The binder covered a surface made of one long helical stretch, rich in small polar residues at one end and arginines at the other, together with neighbouring helices and a pair of strands. This surface belonged to the target, an ArsR family transcriptional regulator from Alphaproteobacteria. All structures and changes in binding described here were computed by a predictive model, and none was measured experimentally.

Target sequence: MEIKELEQQAGRASALLKAMSNQSRLMILCQLHNGERSVGELEKIIGLSQSALSQHLARLRRDQLVKTRREAQTIYYSLNGEEAVRIIKTLYDLYCCDSRGSIVA

Starting minibinder, 90 residues: PSLDELIKDVMSVVDELYDEGAFEILIEALIIGISLFDEDDEEEKKLIKKIKEAVIEFAKKHGLDPEKEIEKLKEILKEFGLDEYLNFLN

Folding the sequences together gives this model.
Amino acid sequence: MEIKELEQQAGRASALLKAMSNQSRLMILCQLHNGERSVGELEKIIGLSQSALSQHLARLRRDQLVKTRREAQTIYYSLNGEEAVRIIKTLYDLYCCDSRGSIVA
Amino acid sequence: PSLDELIKDVMSVVDELYDEGAFEILIEALIIGISLFDEDDEEEKKLIKKIKEAVIEFAKKHGLDPEKEIEKLKEILKEFGLDEYLNFLN
């Protein structure tokens, strides 16, 4: 890999990691590691106010870390892109998986 | 909590979220908030009109062009499959 190509890829990776570097947003992303969740489901799991949750979800979508699917009046969120999926799964496995084979929360 | 309370909370911008594009994030947060109220279509129209008014007020308060910000609201509504409400925004 040439140095200029490496610099370009490092820039993409840096932007992705910077977008993830908030505790609340990272918690939301971790809750999406196994599939989509509605905004209402995320509200129940994550102890944020409705305003804070919706602002974090908007930021995540604008940074292209999540995608949305609307069904009737319900909005569902899921991880967007192979990079986000792999990173979040790795972080989940490193910090949230115990050696007994069950991941809690 | 009511939509009016959600609008007030969202419009109370946290510094860490307020940067370039922060207003689009606020607009989107209001639209996401509608899904939390699980209202019928007629109530959803009322909520969209309230969001329009909040966007205009915020734009004027911060020296933004209200017409441009309404265009951003329309684009966000399209992204969430709420195209049927575009006529209320002209």

In the starting model, binder helix 2 lay across target residues Gln50 to Arg62. Binder helix 1 met the Gln50 end of that stretch, while helix 4 and the residues after it reached target Arg61, Thr68, Arg70 and Ile75. Each trial edited the best binder so far, termed the current lead, and was compared with it.

Trial 1 was Val13Leu + Leu17Glu. Val13, in helix 1, had no persistent target contact, and Leu17, in the following loop, only grazed target Gln55 and Arg59. The variant far outperformed the start in silico and became the current lead. Leu13 rested against target Ser51, Ala52 and Gln55, while Glu17 formed salt bridges with target Arg25 and Arg59 and a backbone hydrogen bond to the latter. Binder Asp19 also paired with target Arg62. The longer aliphatic side chain probably filled a gap and the carboxylate complemented a basic patch, although their contributions were not separated.

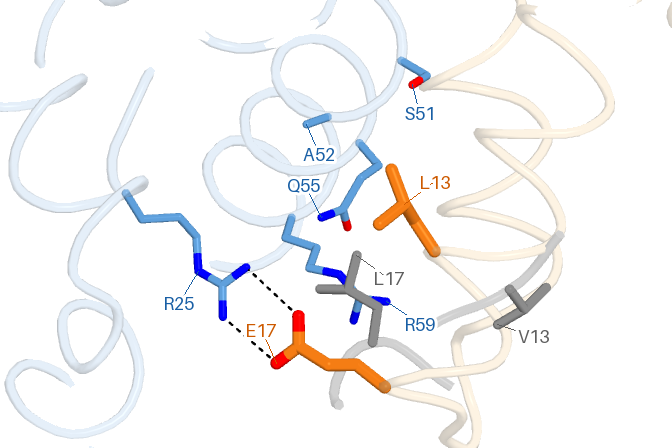
Val13Leu and Leu17Glu with target Arg25, Ser51, Ala52, Gln55 and Arg59; in close-ups, old side chains are gray, new ones orange and target residues blue. Dashes in these pictures mark polar contacts in a single prediction; some don't hold up in repeat predictions, and the text doesn't count them.

Trial 2, Val14Asp + Ile32Ser, altered a helix 1 valine that brushed target Arg59 and a helix 2 isoleucine seated among target Val39, Ser54, Leu57, Ala58 and Tyr77. The predicted effect was strongly negative, and the edits were dropped. The binder could not be placed reliably, so no new contacts could be read. Serine may have been too small for this central site, or aspartate may have disturbed helix 1.

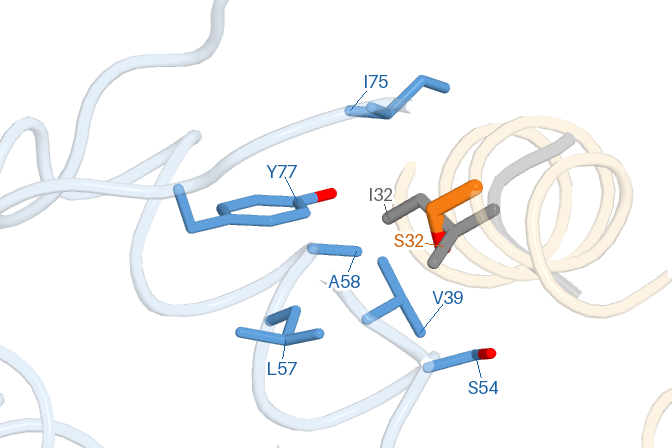
Ile32Ser with target Val39, Ser54, Leu57, Ala58, Ile75 and Tyr77.

Trial 3 combined Glu28Leu + Ile31Trp + Asp41His + Gly81Gln. In helix 2, Glu28 touched target Ala58 and paired with Arg61, whereas Ile31 had no regular partner. Asp41 in helix 3 skimmed target Gln73, and the loop residue Gly81 made a backbone hydrogen bond to target Arg70. The modelled interaction became much weaker, and the current lead was retained. Leu28 kept only the Ala58 contact, the other new residues made no lasting ones, and binder Glu79 also lost its salt bridge to Arg61. Disengagement from two target arginines was a plausible cause.

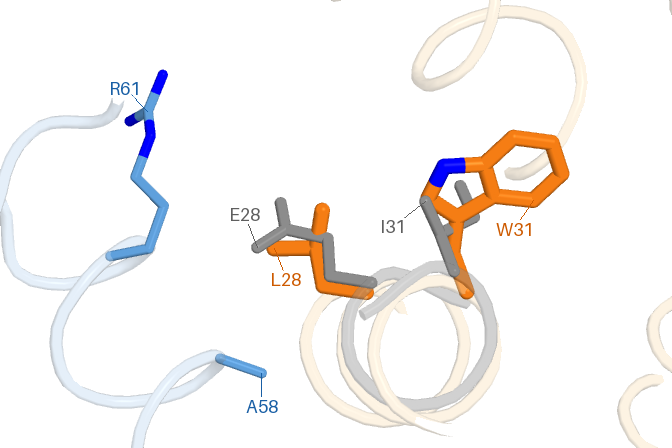
Glu28Leu and Ile31Trp with target Ala58 and Arg61.

In trial 4, Leu13Thr + Glu17Tyr replaced the leucine lying on target Ser51, Ala52 and Gln55 and the glutamate bridging target Arg25 and Arg59. This variant underperformed in silico and was set aside. Thr13 reached only Gln55, Tyr17 found no stable partner, and binder Asp19 lost its salt bridges. The result was consistent with a preference for aliphatic reach at position 13 and negative charge at 17, though the two again changed together.

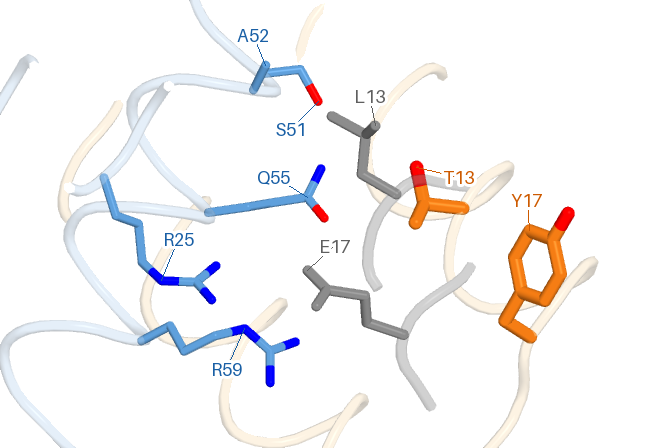
Leu13Thr and Glu17Tyr with target Arg25, Ser51, Ala52, Gln55 and Arg59.

Trial 5 was the single edit Phe80Ser, in helix 4, where the ring lay against target Arg61 and Ile75. The variant was expected to be a much weaker binder and was not kept. Ser80 made a backbone hydrogen bond to target Arg70 but lost the packing, suggesting that a polar contact could not replace a broad nonpolar surface here.

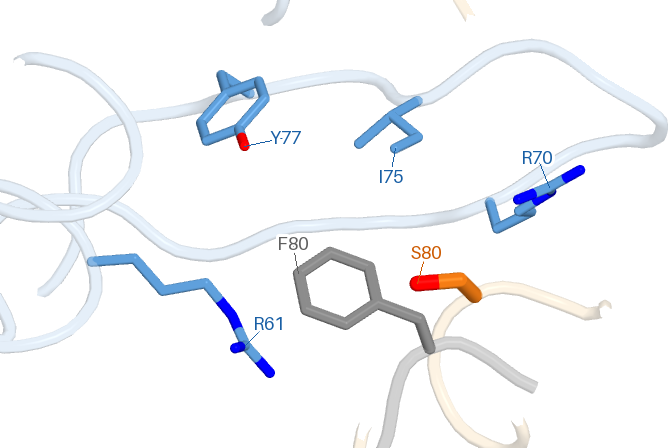
Phe80Ser with target Arg61, Arg70, Ile75 and Tyr77.

Trial 6 applied Val14Asp + Glu44Ser. Val14 lay at the margin of target Arg59, and Glu44 in helix 3 hydrogen bonded to target Gln73. A large negative effect was predicted, leaving the current lead in place. Neither new residue held a target contact, and binder Asp19 lost its salt bridge to target Arg62, which paired with binder Glu24 and Glu28 instead. Either the missing Gln73 bond or a charge that unsettled helix 1 could have been responsible.

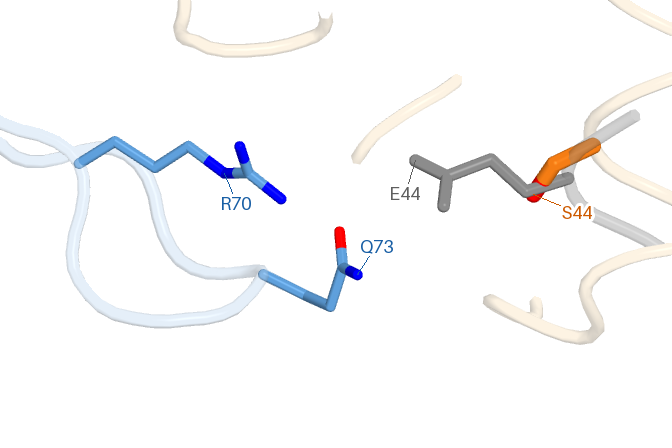
Glu44Ser with target Arg70 and Gln73.

Trial 7, Ile32Asn, changed only the helix 2 residue surrounded by target Val39, Ser54, Leu57, Ala58 and Tyr77. The modelled interaction grew stronger, and the edit was carried forward. Asn32 still touched Ser54, Leu57 and Tyr77, and added hydrogen bonds to Tyr77 and the backbone of Ser54. Binder Asp38 and Asp41 also engaged target Gln73. The site evidently offered polar partners that an amide of roughly similar size could satisfy and a hydrocarbon could not.

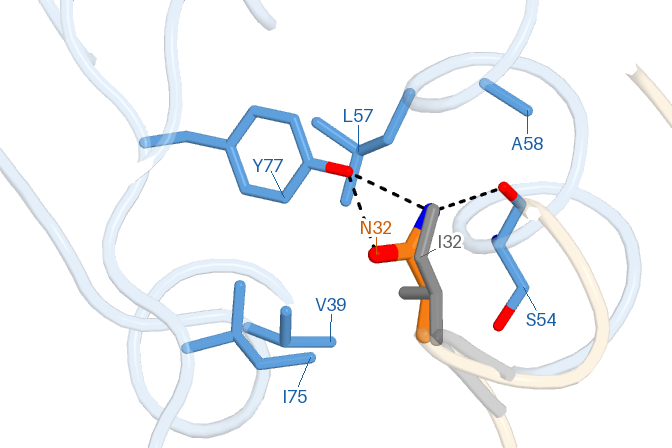
Ile32Asn with target Val39, Ser54, Leu57, Ala58, Ile75 and Tyr77.

Trial 8 introduced Asp38His in the loop after helix 2, where the aspartate leaned on target Gln73. The predicted effect was negative, and Asp38 was retained. His38 made only glancing contact with Gln73, perhaps because its ring fitted less well beside the target loop than a compact side chain.

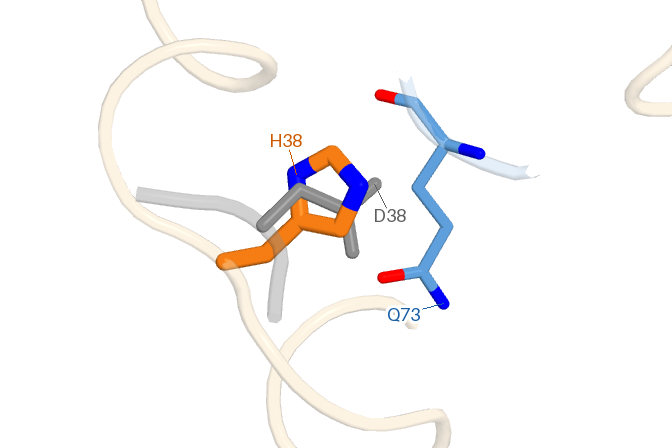
Asp38His with target Gln73.

Trial 9 was Leu6Tyr + Leu36Phe. Leu6 in helix 1 touched target Gln50, and Leu36 in helix 2 touched target Val39 and Gln50. The variant performed about as well as the current lead in silico and was not adopted. Tyr6 extended to target Ser51 and hydrogen bonded to Ser54, and Phe36 added target Glu43. However, binder Ile25, Ala29 and Gly33 lost contacts along the target helix, so gains and losses may have cancelled.

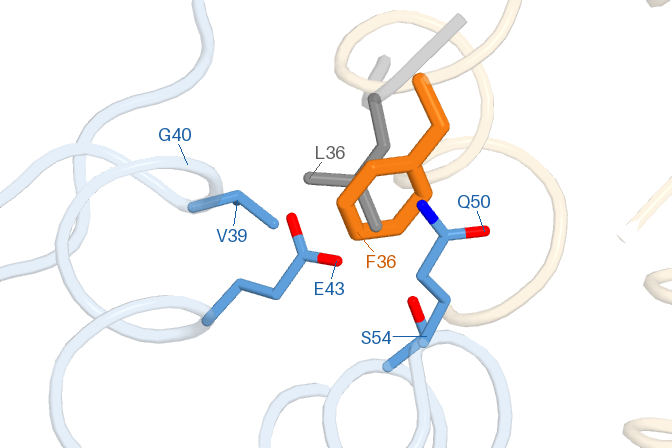
Leu36Phe with target Val39, Gly40, Glu43, Gln50 and Ser54.

In trial 10, Leu6Pro + Phe80Leu replaced the leucine beside target Gln50 and the ring spanning target Arg61, Thr68 and Ile75. The variant underperformed by a wide margin in silico and was discarded. Pro6 was involved in a backbone hydrogen bond with target Ser51, but Leu80 merely grazed target Arg70, and binder Asn32 lost its hold on target Ser54 and its packing against Tyr77. Leucine probably covered too little of the ring's site, and proline may also have distorted helix 1.

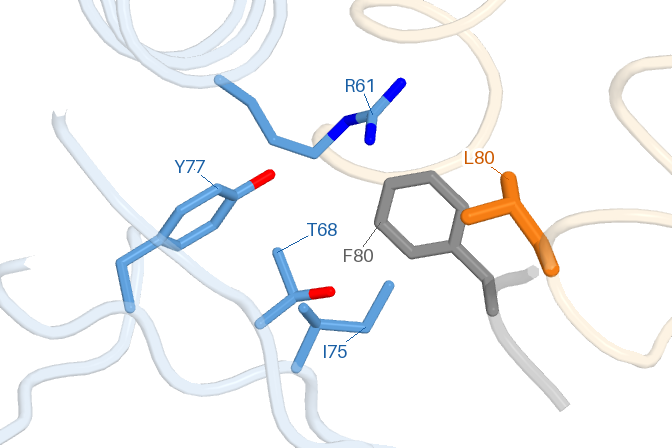
Phe80Leu with target Arg61, Thr68, Ile75 and Tyr77.

Trial 11, Glu28Tyr, exchanged the helix 2 glutamate that lay against target Ala58 and Arg61 and formed a salt bridge with the latter. The modelled interaction was essentially unchanged, and Glu28 stayed. Tyr28 touched both residues without the salt bridge, suggesting that an aromatic ring alongside the arginine could make up for the lost charge.

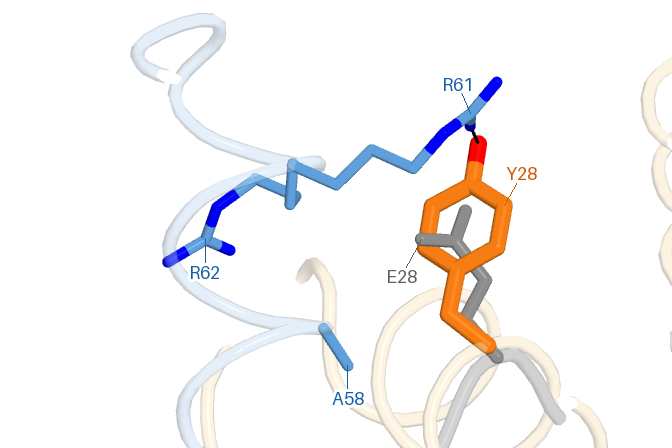
Glu28Tyr with target Ala58, Arg61 and Arg62.

Trial 12 placed Gly81Asp in the loop after helix 4, where glycine made a backbone hydrogen bond to target Arg70. A much weaker binder was predicted, and the edit was dropped. Despite its complementary charge, Asp81 scarcely touched Arg70, and the hydrogen bond disappeared, as it had with Gln81. The loop may have needed a backbone conformation that glycine adopts more readily than other residues.

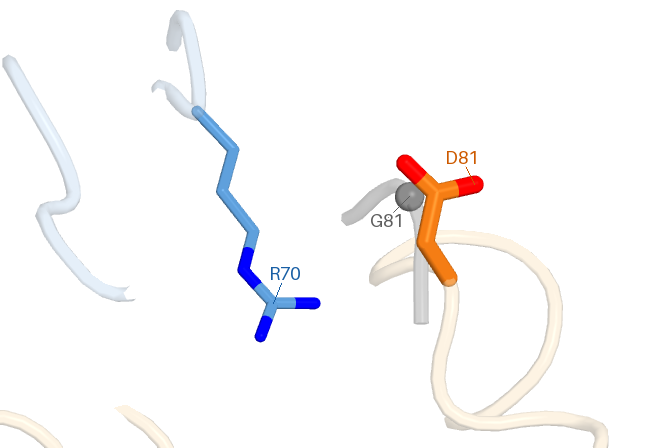
Gly81Asp with target Arg70.

Trial 13 combined Val10Leu + Asp19Tyr + Ser35Gln + Leu82Tyr. Val10 in helix 1 touched target Ser51, the loop residue Asp19 paired with target Arg62, Ser35 in helix 2 met target Ile75, and Leu82 in helix 5 lay on target Arg70. The predicted effect was strongly negative, and none of the edits was kept. Leu10 still met Ser51, and Tyr19 traded the salt bridge for a hydrogen bond to target Arg59. Gln35 bonded to the target backbone at Gln73 and Ile75, and Tyr82 additionally reached Ile75. These contacts did not readily explain the size of the loss, although the missing charge or crowding by larger side chains may have contributed.

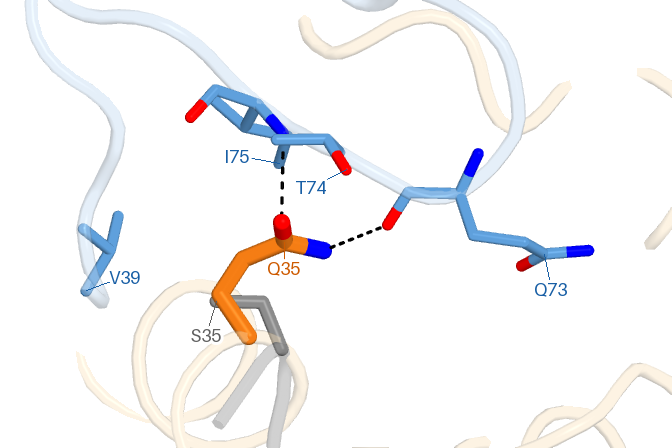
Ser35Gln with target Val39, Gln73, Thr74 and Ile75.

Trial 14, Val14Arg + Phe80Val, changed the valine near target Arg59 and the phenylalanine covering target Arg61, Thr68 and Ile75. The modelled interaction weakened greatly, and the current lead stood. No dependable arrangement of the complex was obtained. The outcome matched those of other variants with a smaller residue at position 80 or a charge at 14, so either edit could have caused it.

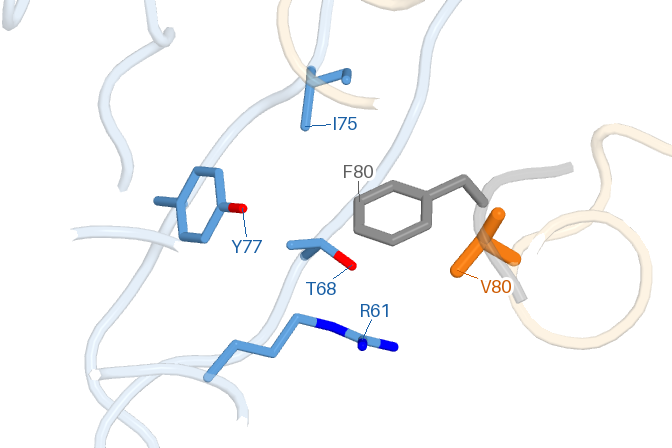
Phe80Val, with the variant superimposed on the earlier design's pose, beside target Arg61, Thr68, Ile75 and Tyr77.

Trial 15, Glu28Asp, shortened the acidic side chain facing target Ala58 and Arg61 by one methylene group. The variant was expected to be a weaker binder and was not retained. Asp28 preserved both the packing and the salt bridge, so the contacts offered no explanation. Since tyrosine had been tolerated, side-chain length or the low helix propensity of aspartate may have mattered more than charge.

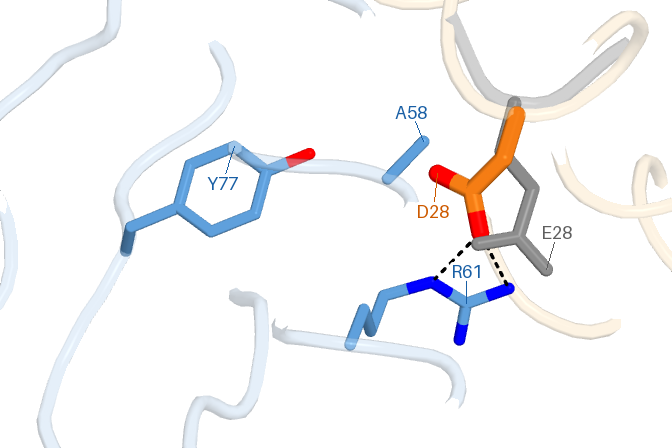
Glu28Asp with target Ala58, Arg61 and Tyr77.

Trial 16 was Pro1Ser + Lys45Glu. The N-terminal proline brushed target Gln50, and Lys45 in helix 3 had no consistent target contact. The pair underperformed in silico and was set aside. Neither position changed its contacts, but binder Glu44 exchanged a salt bridge with target Arg70 for a hydrogen bond to target Gln73, from which binder Asp38 and Asp41 withdrew. An additional carboxylate may have rearranged this already acidic segment.

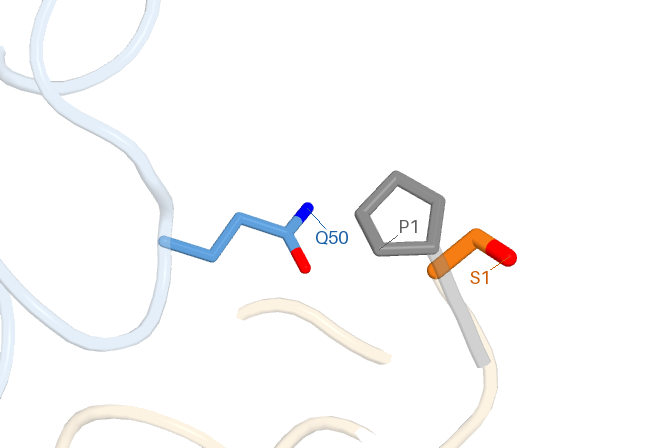
Pro1Ser with target Gln50.

Trial 17 combined Leu6Tyr + Leu36Phe + Asp38Val + Phe80Trp. Both leucines touched target Gln50, with Leu36 also on target Val39; Asp38 met target Gln73, and Phe80 covered target Arg61, Thr68 and Ile75. The predicted effect was positive, and the variant became the current lead. Tyr6 and Phe36 repeated their contacts from trial 9, while Val38 and Trp80 kept their predecessors' partners. Because the first two edits had been neutral as a pair, the gain probably involved Val38, Trp80 or their interplay with that pair. Fuller coverage by the larger indole ring was plausible but was not tested alone.

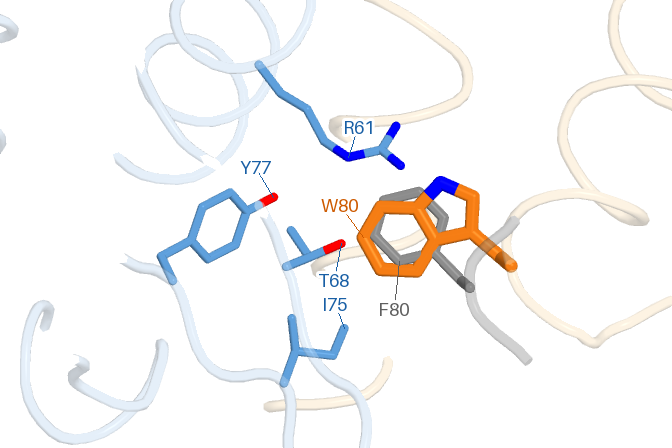
Phe80Trp with target Arg61, Thr68, Ile75 and Tyr77.

Trial 18 applied Val10Tyr + Leu13Tyr + Asp19Glu + Asn32Ser. Val10 touched target Ser51, Leu13 lay on target Ser51, Ala52 and Gln55, Asp19 paired with target Arg59 and Arg62, and Asn32 hydrogen bonded to target Ser54 and Tyr77. The variant greatly underperformed in silico and was rejected. Its placement was too uncertain to assign contacts. Two tyrosines may have crowded helix 1 against the target, and serine may have been too short to reproduce the bonds of asparagine.

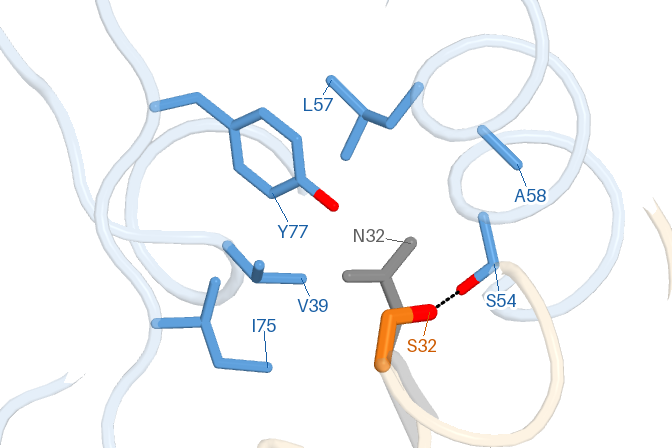
Asn32Ser with target Val39, Ser54, Leu57, Ala58, Ile75 and Tyr77.

The best design overall was that of trial 17, which was expected to be a much stronger binder than the start and had a confidently predicted interface. It carried Leu6Tyr + Val13Leu + Leu17Glu + Ile32Asn + Leu36Phe + Asp38Val + Phe80Trp.

Final sequence: PSLDEYIKDVMSLVDEEYDEGAFEILIEALINGISFFVEDDEEEKKLIKKIKEAVIEFAKKHGLDPEKEIEKLKEILKEWGLDEYLNFLN

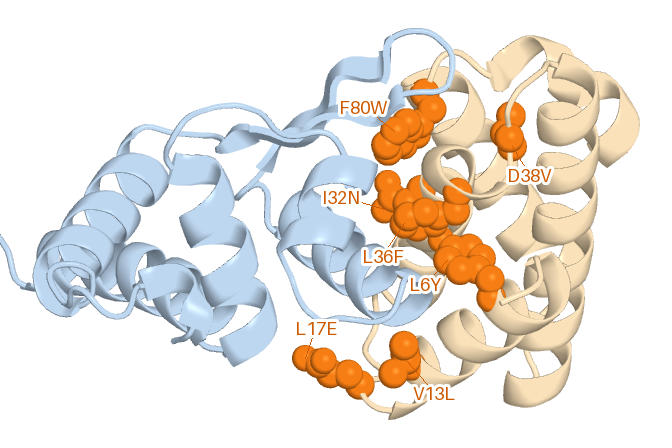
The whole final complex, with the target in pale blue, the binder in pale orange and side chains that differ from the start as orange spheres.

Taken together, the predictions favored asparagine at binder position 32, hydrogen bonded to target Ser54 and Tyr77, and a large aromatic residue at 80 over target Arg61, Thr68 and Ile75, followed by glycine at 81. They also favored the pairing of leucine at 13, against target Ser51, Ala52 and Gln55, with glutamate at 17, between target Arg25 and Arg59. Binder Asp19, Glu28, Glu44 and Glu79 supplied further partners for the target's arginines, although tyrosine served about equally at 28. Aromatic residues at 6 and 36 were tolerated, as was valine at 38 in combination. The predictions disfavored serine at 80, aspartate at 28 or 81 and histidine at 38, each tested alone. Less certainly, because these edits came only with others, they argued against a charge at 14, serine at 32 and smaller aliphatic residues at 80.